Engineer: A tryptophan sits in one of the helices at this site, on a DUF1289 domain-containing protein from Comamonadaceae. What should a 93-residue minibinder offer it and its neighbors?

The target is MNAVRGEGAAVPDAPASIRDDADFDPMAARAVAARAVEVGDSESVPSPCTSVCRIHEGSGLCRGCFRTLAEIAQWSRMDDPGKRRVWACIARRIEEATAP

The starting binder is NFFNFFFFNEEFAEAGRAYMSQAMYIMPKLKADPHSESKKKVKNFLKEGKKAFTEIREDILKSGDKLKLLKIDIQLREFDKMAKKILDFLEKN

This is the structural model for those sequences.
């Protein structure tokens, strides 16, 4: 079965997992996930920014905070429920990236 | 340096910093693979970064916070300088 490059291209919209990124650090990711739990109890919603600000191409996620560029761009203009939804997304992304 | 200054103003400048960081991250790859699509991505990141700084500046103006206004204006000026350097590089190629 000779696969043409089209079959490889047939998957370009499925982002590769950030877990396969050479710079992925599971311990740092778990620290961000631990913050997500604490945010659930806080009265104010802190920014998840870790000052890394580099997006992993395959997943579209920031290597430091696991947000997309769109989420980062809208952060300062989100209300608290919106910010908490982003934190929930971060936690789910990290759980997926660090699952056995 | 440019990145250290942005770290100082993390939350209200996060979007503009992230877009500039993405543009700068792609620039070395253009030397290795000068695809026109990569140039388009860089130009779009610079456009989105400028928009992000402009929008947050408007919010800061409404707040009346003169210190934040000074800080965002400095960062916008540095963004514009770097964006011009990047756009000039792209014109050469």
């Amino acid at each position: 079965m000779n696969a043409v490059r089209g079959e490889g291209a047939a998957v370009p919209d499925a982002p590769a997992s950030i877990r396969d990124d050479a710079d992925f650090d599971p311990m740092a990711a778990r620290a961000v996930a631990a913050r997500a739990v604490e945010v659930g109890d806080s009265e104010s919603v802190p920014s998840p920014c870790t000052s890394v600000c580099r997006i992993h191409e395959g997943s579209g996620l920031c290597r430091g905070c696991f947000r997309t560029l769109a989420e980062i761009a809208q952060w300062s203009r989100m209300d608290d429920p919106g910010k908490r939804r982003v934190w929930a997304c971060i936690a789910r992304r990290i759980e997926e990236a660090t699952a056995p | 340096n440019f990145f250290n200054f942005f770290f100082f103003n993390e939350e209200f400048a996060e979007a503009g910093r992230a877009y500039m960081s993405q543009a700068m991250y792609i620039m070395p790859k253009l030397k290795a693979d000068p695809h026109s699509e990569s140039k388009k991505k860089v130009k779009n990141f610079l456009k989105e970064g400028k928009k992000a700084f402009t929008e947050i500046r408007e919010d800061i103006l409404k707040s009346g916070d003169k210190l934040k206004l000074l800080k965002i204006d400095i960062q916008l000026r540095e963004f514009d300088k770097m964006a011009k350097k990047i756009l000039d590089f792209l014109e050469k190629n």

Analyst: Every structure and outcome here is a model's prediction, plausible but unmeasured. The binder's first helix lies across the target's Trp75, Ile72 and the loop around Cys53, while its second reaches Arg77. Each round is compared with the parent, the best design so far.

Engineer: The first mutation is p.Glu37Leu, at a binder loop residue with no steady target contact.

Analyst: Predicted affinity increases, so it is kept. Leu37 also stays clear of the target, but the pose shifts and binder Glu55 gains a hydrogen bond to target Gln74 and contact with Arg77. Any effect is presumably indirect.

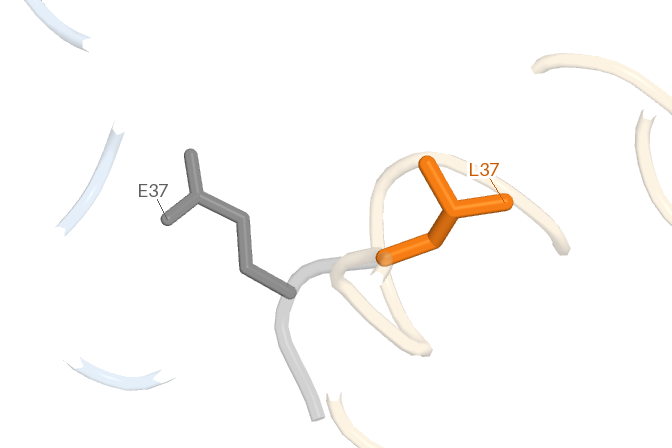
The p.Glu37Leu site, old side chain gray and new orange, with no target residue (blue in other close-ups) near enough to draw. Dashes in these pictures mark polar contacts in a single prediction; the text goes by what most predictions agree on, which may be fewer bonds.

Engineer: What about p.Glu11Pro with p.Ala15Pro, in the first helix? Glu11 touches target Ser47, hydrogen-bonds to Trp75 and forms a salt bridge with Lys83. Ala15 rests against Ala73.

Analyst: The calculation disfavors the pair. The pose moves, Pro11 only grazes Trp75, and Pro15 meets Ile72 and Ala73. Lost polar bonds or proline's distortion of the helix could be responsible.

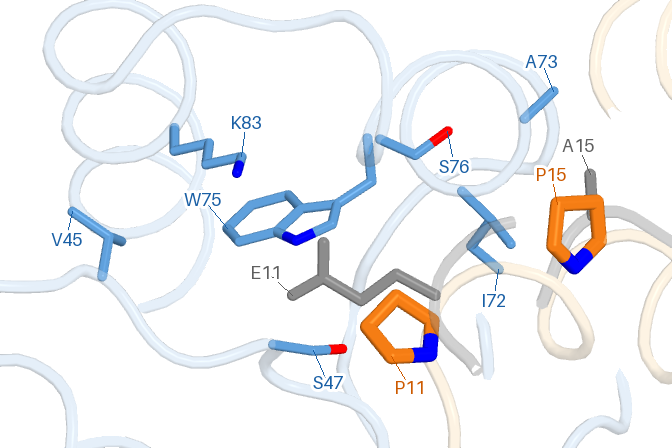
The mutations p.Glu11Pro and p.Ala15Pro beside target Ser47, Ile72, Ala73, Trp75 and Lys83.

Engineer: Next come p.Tyr25Arg in the first helix and p.Leu70Lys in the third. Neither old residue holds a steady target contact in the parent.

Analyst: Together they are predicted to strengthen binding, and both carry forward. Arg25 sits near target Arg54 despite the like charge, Lys70 makes no contact, and binder Ser21 gains a hydrogen bond to the target's Cys53 backbone. That bond may help, but neither mutation can be credited alone.

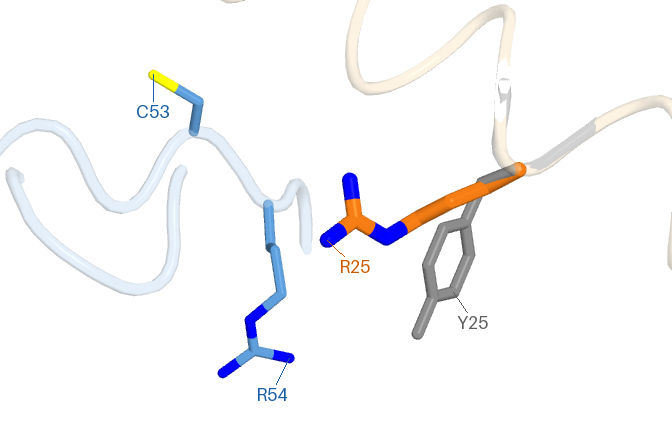
The mutation p.Tyr25Arg near target Cys53 and Arg54.

Engineer: And p.Pro28Glu with p.Lys43Glu, in the first and second helices, both clear of the target?

Analyst: These are predicted to be harmless but no help, so the parent stays. Neither glutamate reaches the target, though binder Gln22 loses its hydrogen bond to the target's Ile55 backbone.

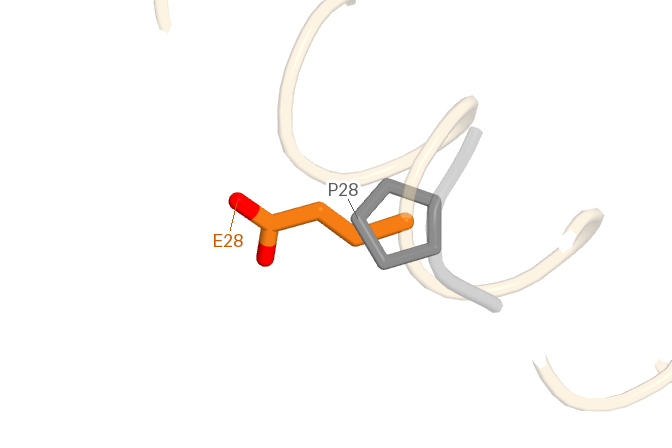
The p.Pro28Glu site, with no target residue close enough to show.

Engineer: Suppose p.Glu11Asp comes with p.Ser21Glu. Glu11 bonds to target Trp75 and Lys83, and Ser21 to the Cys53 backbone.

Analyst: Predicted affinity decreases sharply. Asp11 just brushes Ser47 and Cys49, and Glu21 brushes Cys53 and Arg54. New contacts form elsewhere, but binder Ala18 leaves Ile72, and binder Gln22 and Glu55 lose hydrogen bonds. Aspartate may be too short for its partners, glutamate too large for the serine's place, or both.

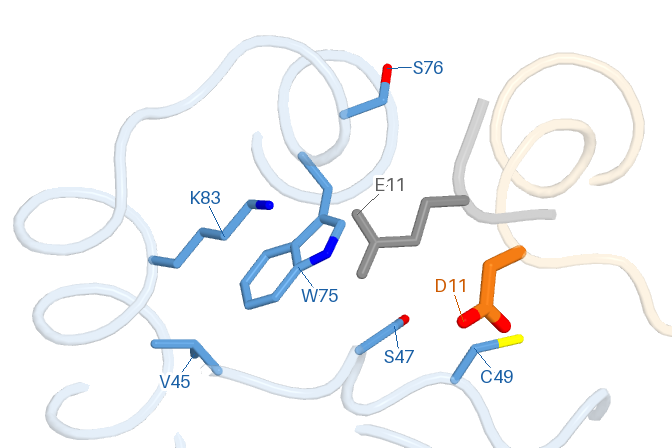
The mutation p.Glu11Asp with target Ser47, Cys49, Trp75 and Lys83.

Engineer: How do p.Phe12Trp and p.Gln22Tyr fare? In the first helix, Phe12 skims target Ser76, while Gln22 lies against Ile55 and bonds to its backbone.

Analyst: They are predicted to weaken binding. Trp12 still only skims Ser76, and Tyr22 contacts Ile55 and Glu57 without the hydrogen bond. Binder Glu55 trades its Arg77 salt bridge for a backbone bond, and Glu11 leaves Ser47. The larger rings may unsettle the fit.

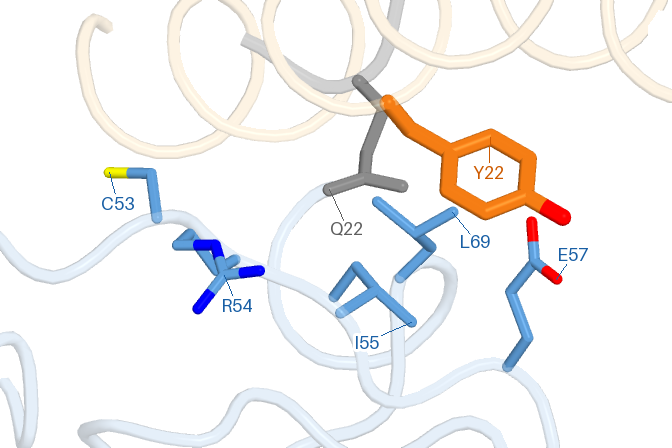
The mutation p.Gln22Tyr beside target Arg54, Ile55 and Glu57.

Engineer: Now p.Ala15Gly and p.Phe53Leu. Ala15 rests against target Ala73, and Phe53, in the second helix, has no steady target contact.

Analyst: This pair is favored by the calculation and joins the parent. Gly15 lightly touches Ile72 and Ala73, and Leu53 stays off the target. Glycine might ease a tight approach, or leucine might suit the binder's fold; the contacts don't settle it.

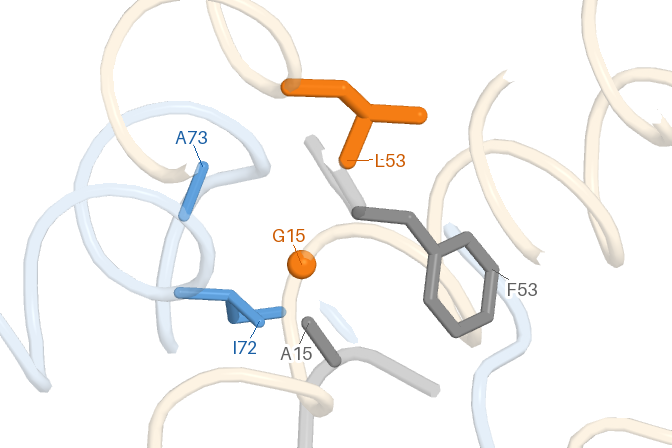
The mutations p.Ala15Gly and p.Phe53Leu, with target Ile72 and Ala73.

Engineer: What of p.Ala18Phe with p.Arg25Glu? In the first helix, Ala18 meets target Ile72, and Arg25 lies along Arg54.

Analyst: The calculation strongly disfavors them. Phe18 reaches target Val52, Cys53, Ile55, Cys62, Leu69 and Ile72, but the pose shifts, and Glu25 finds no steady partner despite Arg54's opposite charge. The ring may wedge the helix out of place, though it isn't tested alone.

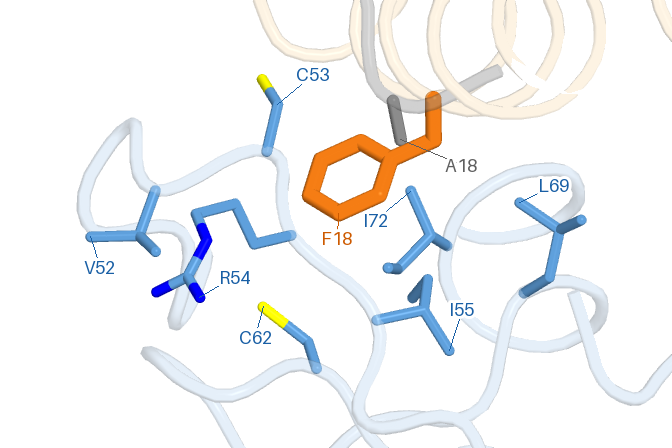
The mutation p.Ala18Phe among target Val52, Cys53, Ile55, Cys62, Leu69 and Ile72.

Engineer: Back in the binder's loop, p.Leu37Gln replaces a residue away from the target.

Analyst: It is predicted to be harmful. Gln37 makes no contact either, yet the interface rearranges, and binder Glu11 loses its salt bridge to target Lys83. Leucine outperforms both polar residues here, perhaps by steadying the binder's own structure.

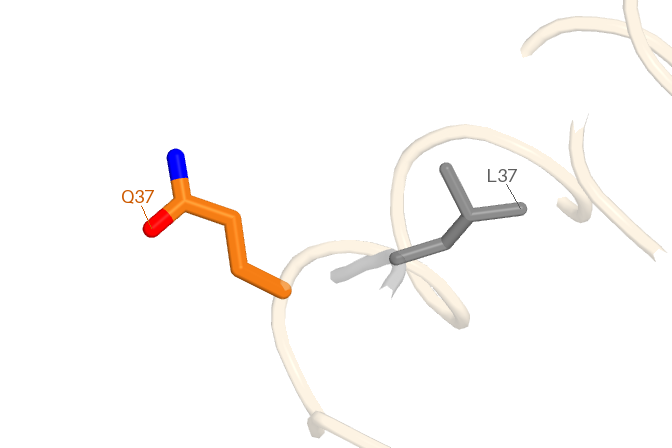
The p.Leu37Gln site, with no target residue near enough to draw.

Engineer: And p.Arg25Gln alone, where the arginine lies against target Arg54?

Analyst: Predicted affinity is essentially unchanged, and Arg25 stays. Gln25 hardly reaches Arg54, which suggests that neither the contact nor the repulsion matters much, or that they cancel.

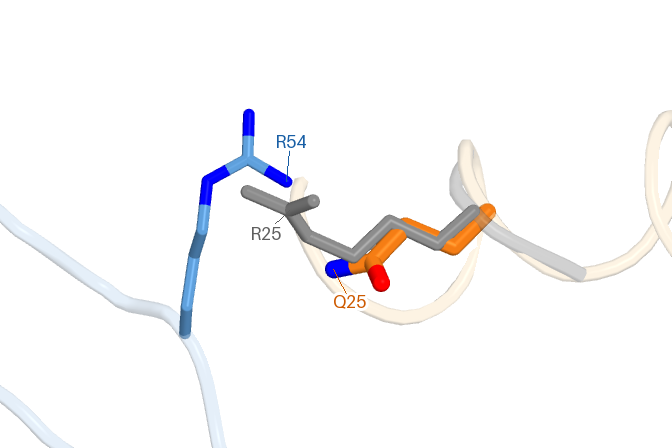
The mutation p.Arg25Gln beside target Arg54.

Engineer: Take p.Arg17Gln in the first helix and p.Ile56Val in the second. Arg17 grazes target Cys49, Ser51 and Cys53; Ile56 grazes Ala73 and Arg77.

Analyst: The calculation is indifferent, so neither is kept. Gln17 loses contact, Val56 settles against Arg77, and binder Arg25 bonds to the Cys53 backbone. Both positions seem peripheral.

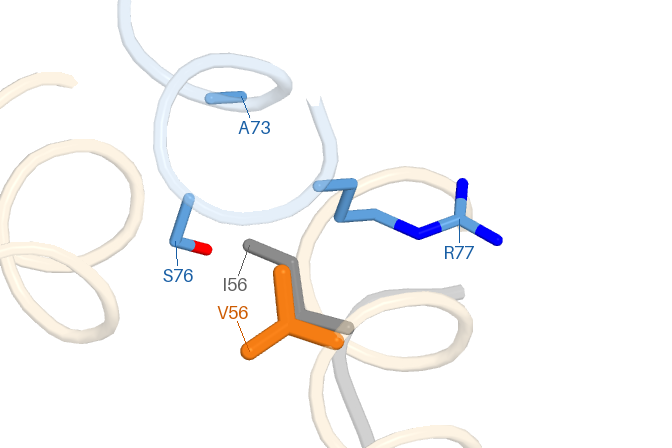
The mutation p.Ile56Val near target Ala73, Ser76 and Arg77.

Engineer: What does p.Gly15Ser do, where glycine lightly touches target Ile72 and Ala73?

Analyst: Predicted affinity decreases. Ser15 presses against Ala73, and binder Glu55 loses its hydrogen bond to Gln74. There is probably little room for a polar side chain against this nonpolar patch.

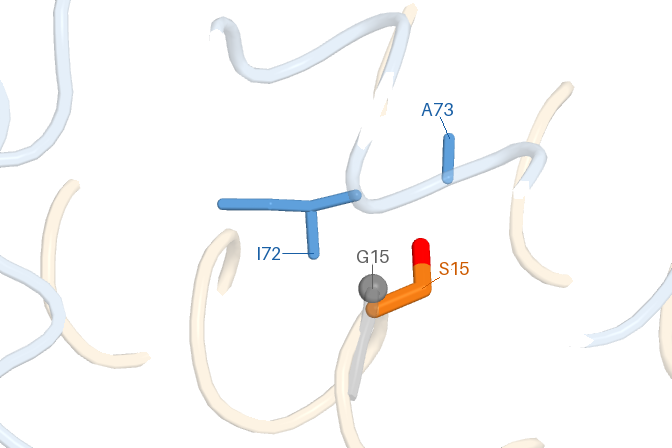
The mutation p.Gly15Ser facing target Ile72 and Ala73.

Engineer: Consider p.Glu11Lys with p.Asp59Glu. Glu11 pairs with target Lys83, and Asp59, in the second helix, forms a salt bridge with Arg77.

Analyst: These are predicted to weaken binding greatly. The model finds no reliable pose, so new contacts can't be read. Repulsion between Lys11 and target Lys83 is plausible, but Glu59 may contribute.

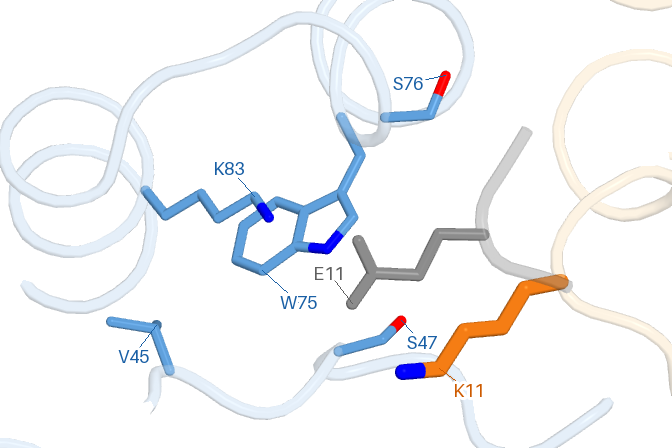
The mutation p.Glu11Lys with target Ser47, Trp75 and Lys83.

Engineer: And p.Glu11Gln by itself, at the residue touching target Ser47, Trp75 and Lys83?

Analyst: That is disfavored by the calculation. Although the pose shifts, Gln11 keeps the Ser47 contact and the Trp75 hydrogen bond, while losing the salt bridge. Glutamine is nearly the same shape, so the negative charge likely matters.

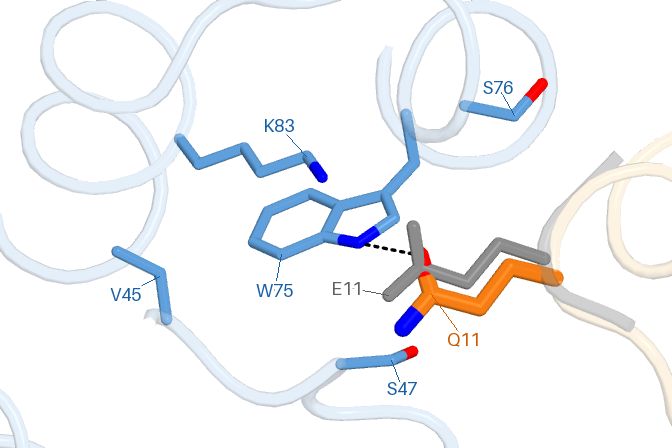
The mutation p.Glu11Gln beside target Ser47, Trp75 and Lys83.

Engineer: How about p.Gln22Val with p.Arg25Trp? Gln22 bonds to the target's Ile55 backbone, and Arg25 lies against Arg54.

Analyst: They are predicted to be neutral, and the parent stands. In a shifted pose, Val22 contacts Ile55 and Leu69, Trp25 brushes Glu57, and binder Lys29 loses its salt bridge to Glu57. Nonpolar contact may offset the lost polar bonds.

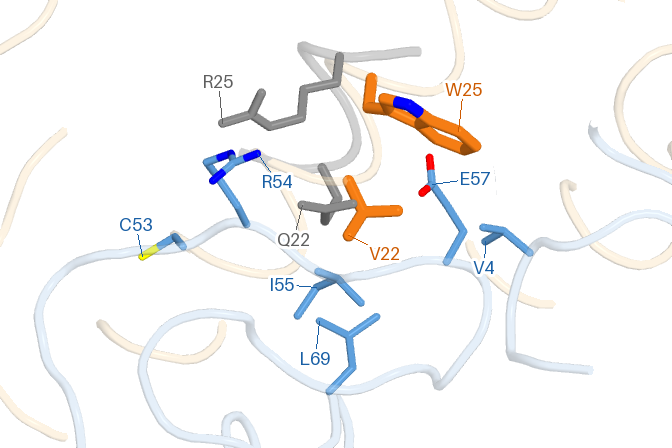
The mutations p.Gln22Val and p.Arg25Trp near target Arg54, Ile55, Glu57 and Leu69.

Engineer: Then p.Tyr19Met, where the first helix's tyrosine leans on target Leu69?

Analyst: The mutation is predicted to be harmful. Met19 still meets Leu69, but binder Ser21 leaves Cys53 and Gln22 loses its Ile55 hydrogen bond, among other rearrangements. The rigid ring may position the helix better than a flexible chain.

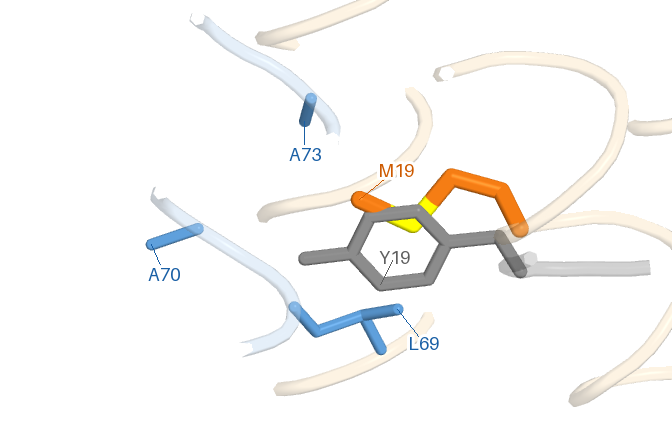
The mutation p.Tyr19Met beside target Leu69, Ala70 and Ala73.

Engineer: Which design is best overall?

Analyst: The one carrying p.Ala15Gly, p.Tyr25Arg, p.Glu37Leu, p.Phe53Leu and p.Leu70Lys. The calculation favors it greatly over the start and models its interface confidently.

Its sequence is NFFNFFFFNEEFAEGGRAYMSQAMRIMPKLKADPHSLSKKKVKNFLKEGKKALTEIREDILKSGDKLKLKKIDIQLREFDKMAKKILDFLEKN

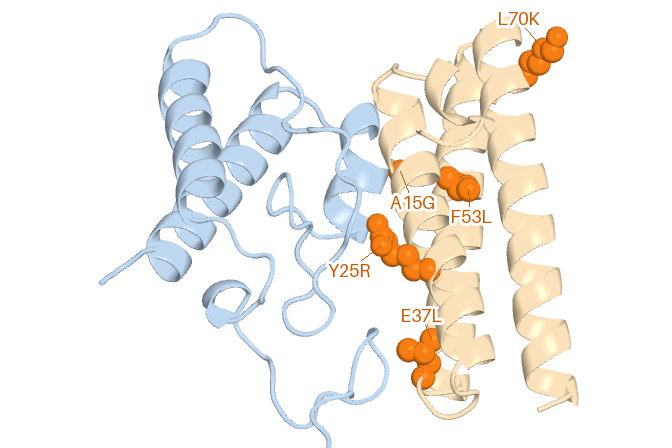
The final complex, target pale blue and binder pale orange, with side chains that differ from the start as orange spheres.

Engineer: So what does this target want from a binder?

Analyst: The predictions favor glutamate at binder position 11, with the reach and charge to engage target Trp75 and Lys83. Other acids accompany it: binder Glu14 pairs with Arg67, and binder Glu55 and Asp59 with Arg77, though none is tested alone.

Along the first helix, they favor glycine at 15 and, less certainly, alanine at 18 facing target Ile72 and Ala73, with tyrosine at 19 against Leu69. Binder Ser21 and Gln22 bond to the target loop's backbone, although the Gln22 bond seems dispensable. Position 25 is tolerant, and leucine is preferred at 37, away from the interface.

They argue against removing the charge at 11 or adding a polar group at 15. On evidence from paired mutations only, they also discourage prolines at 11 and 15, a shorter acid at 11, and bulk at 18 or 21.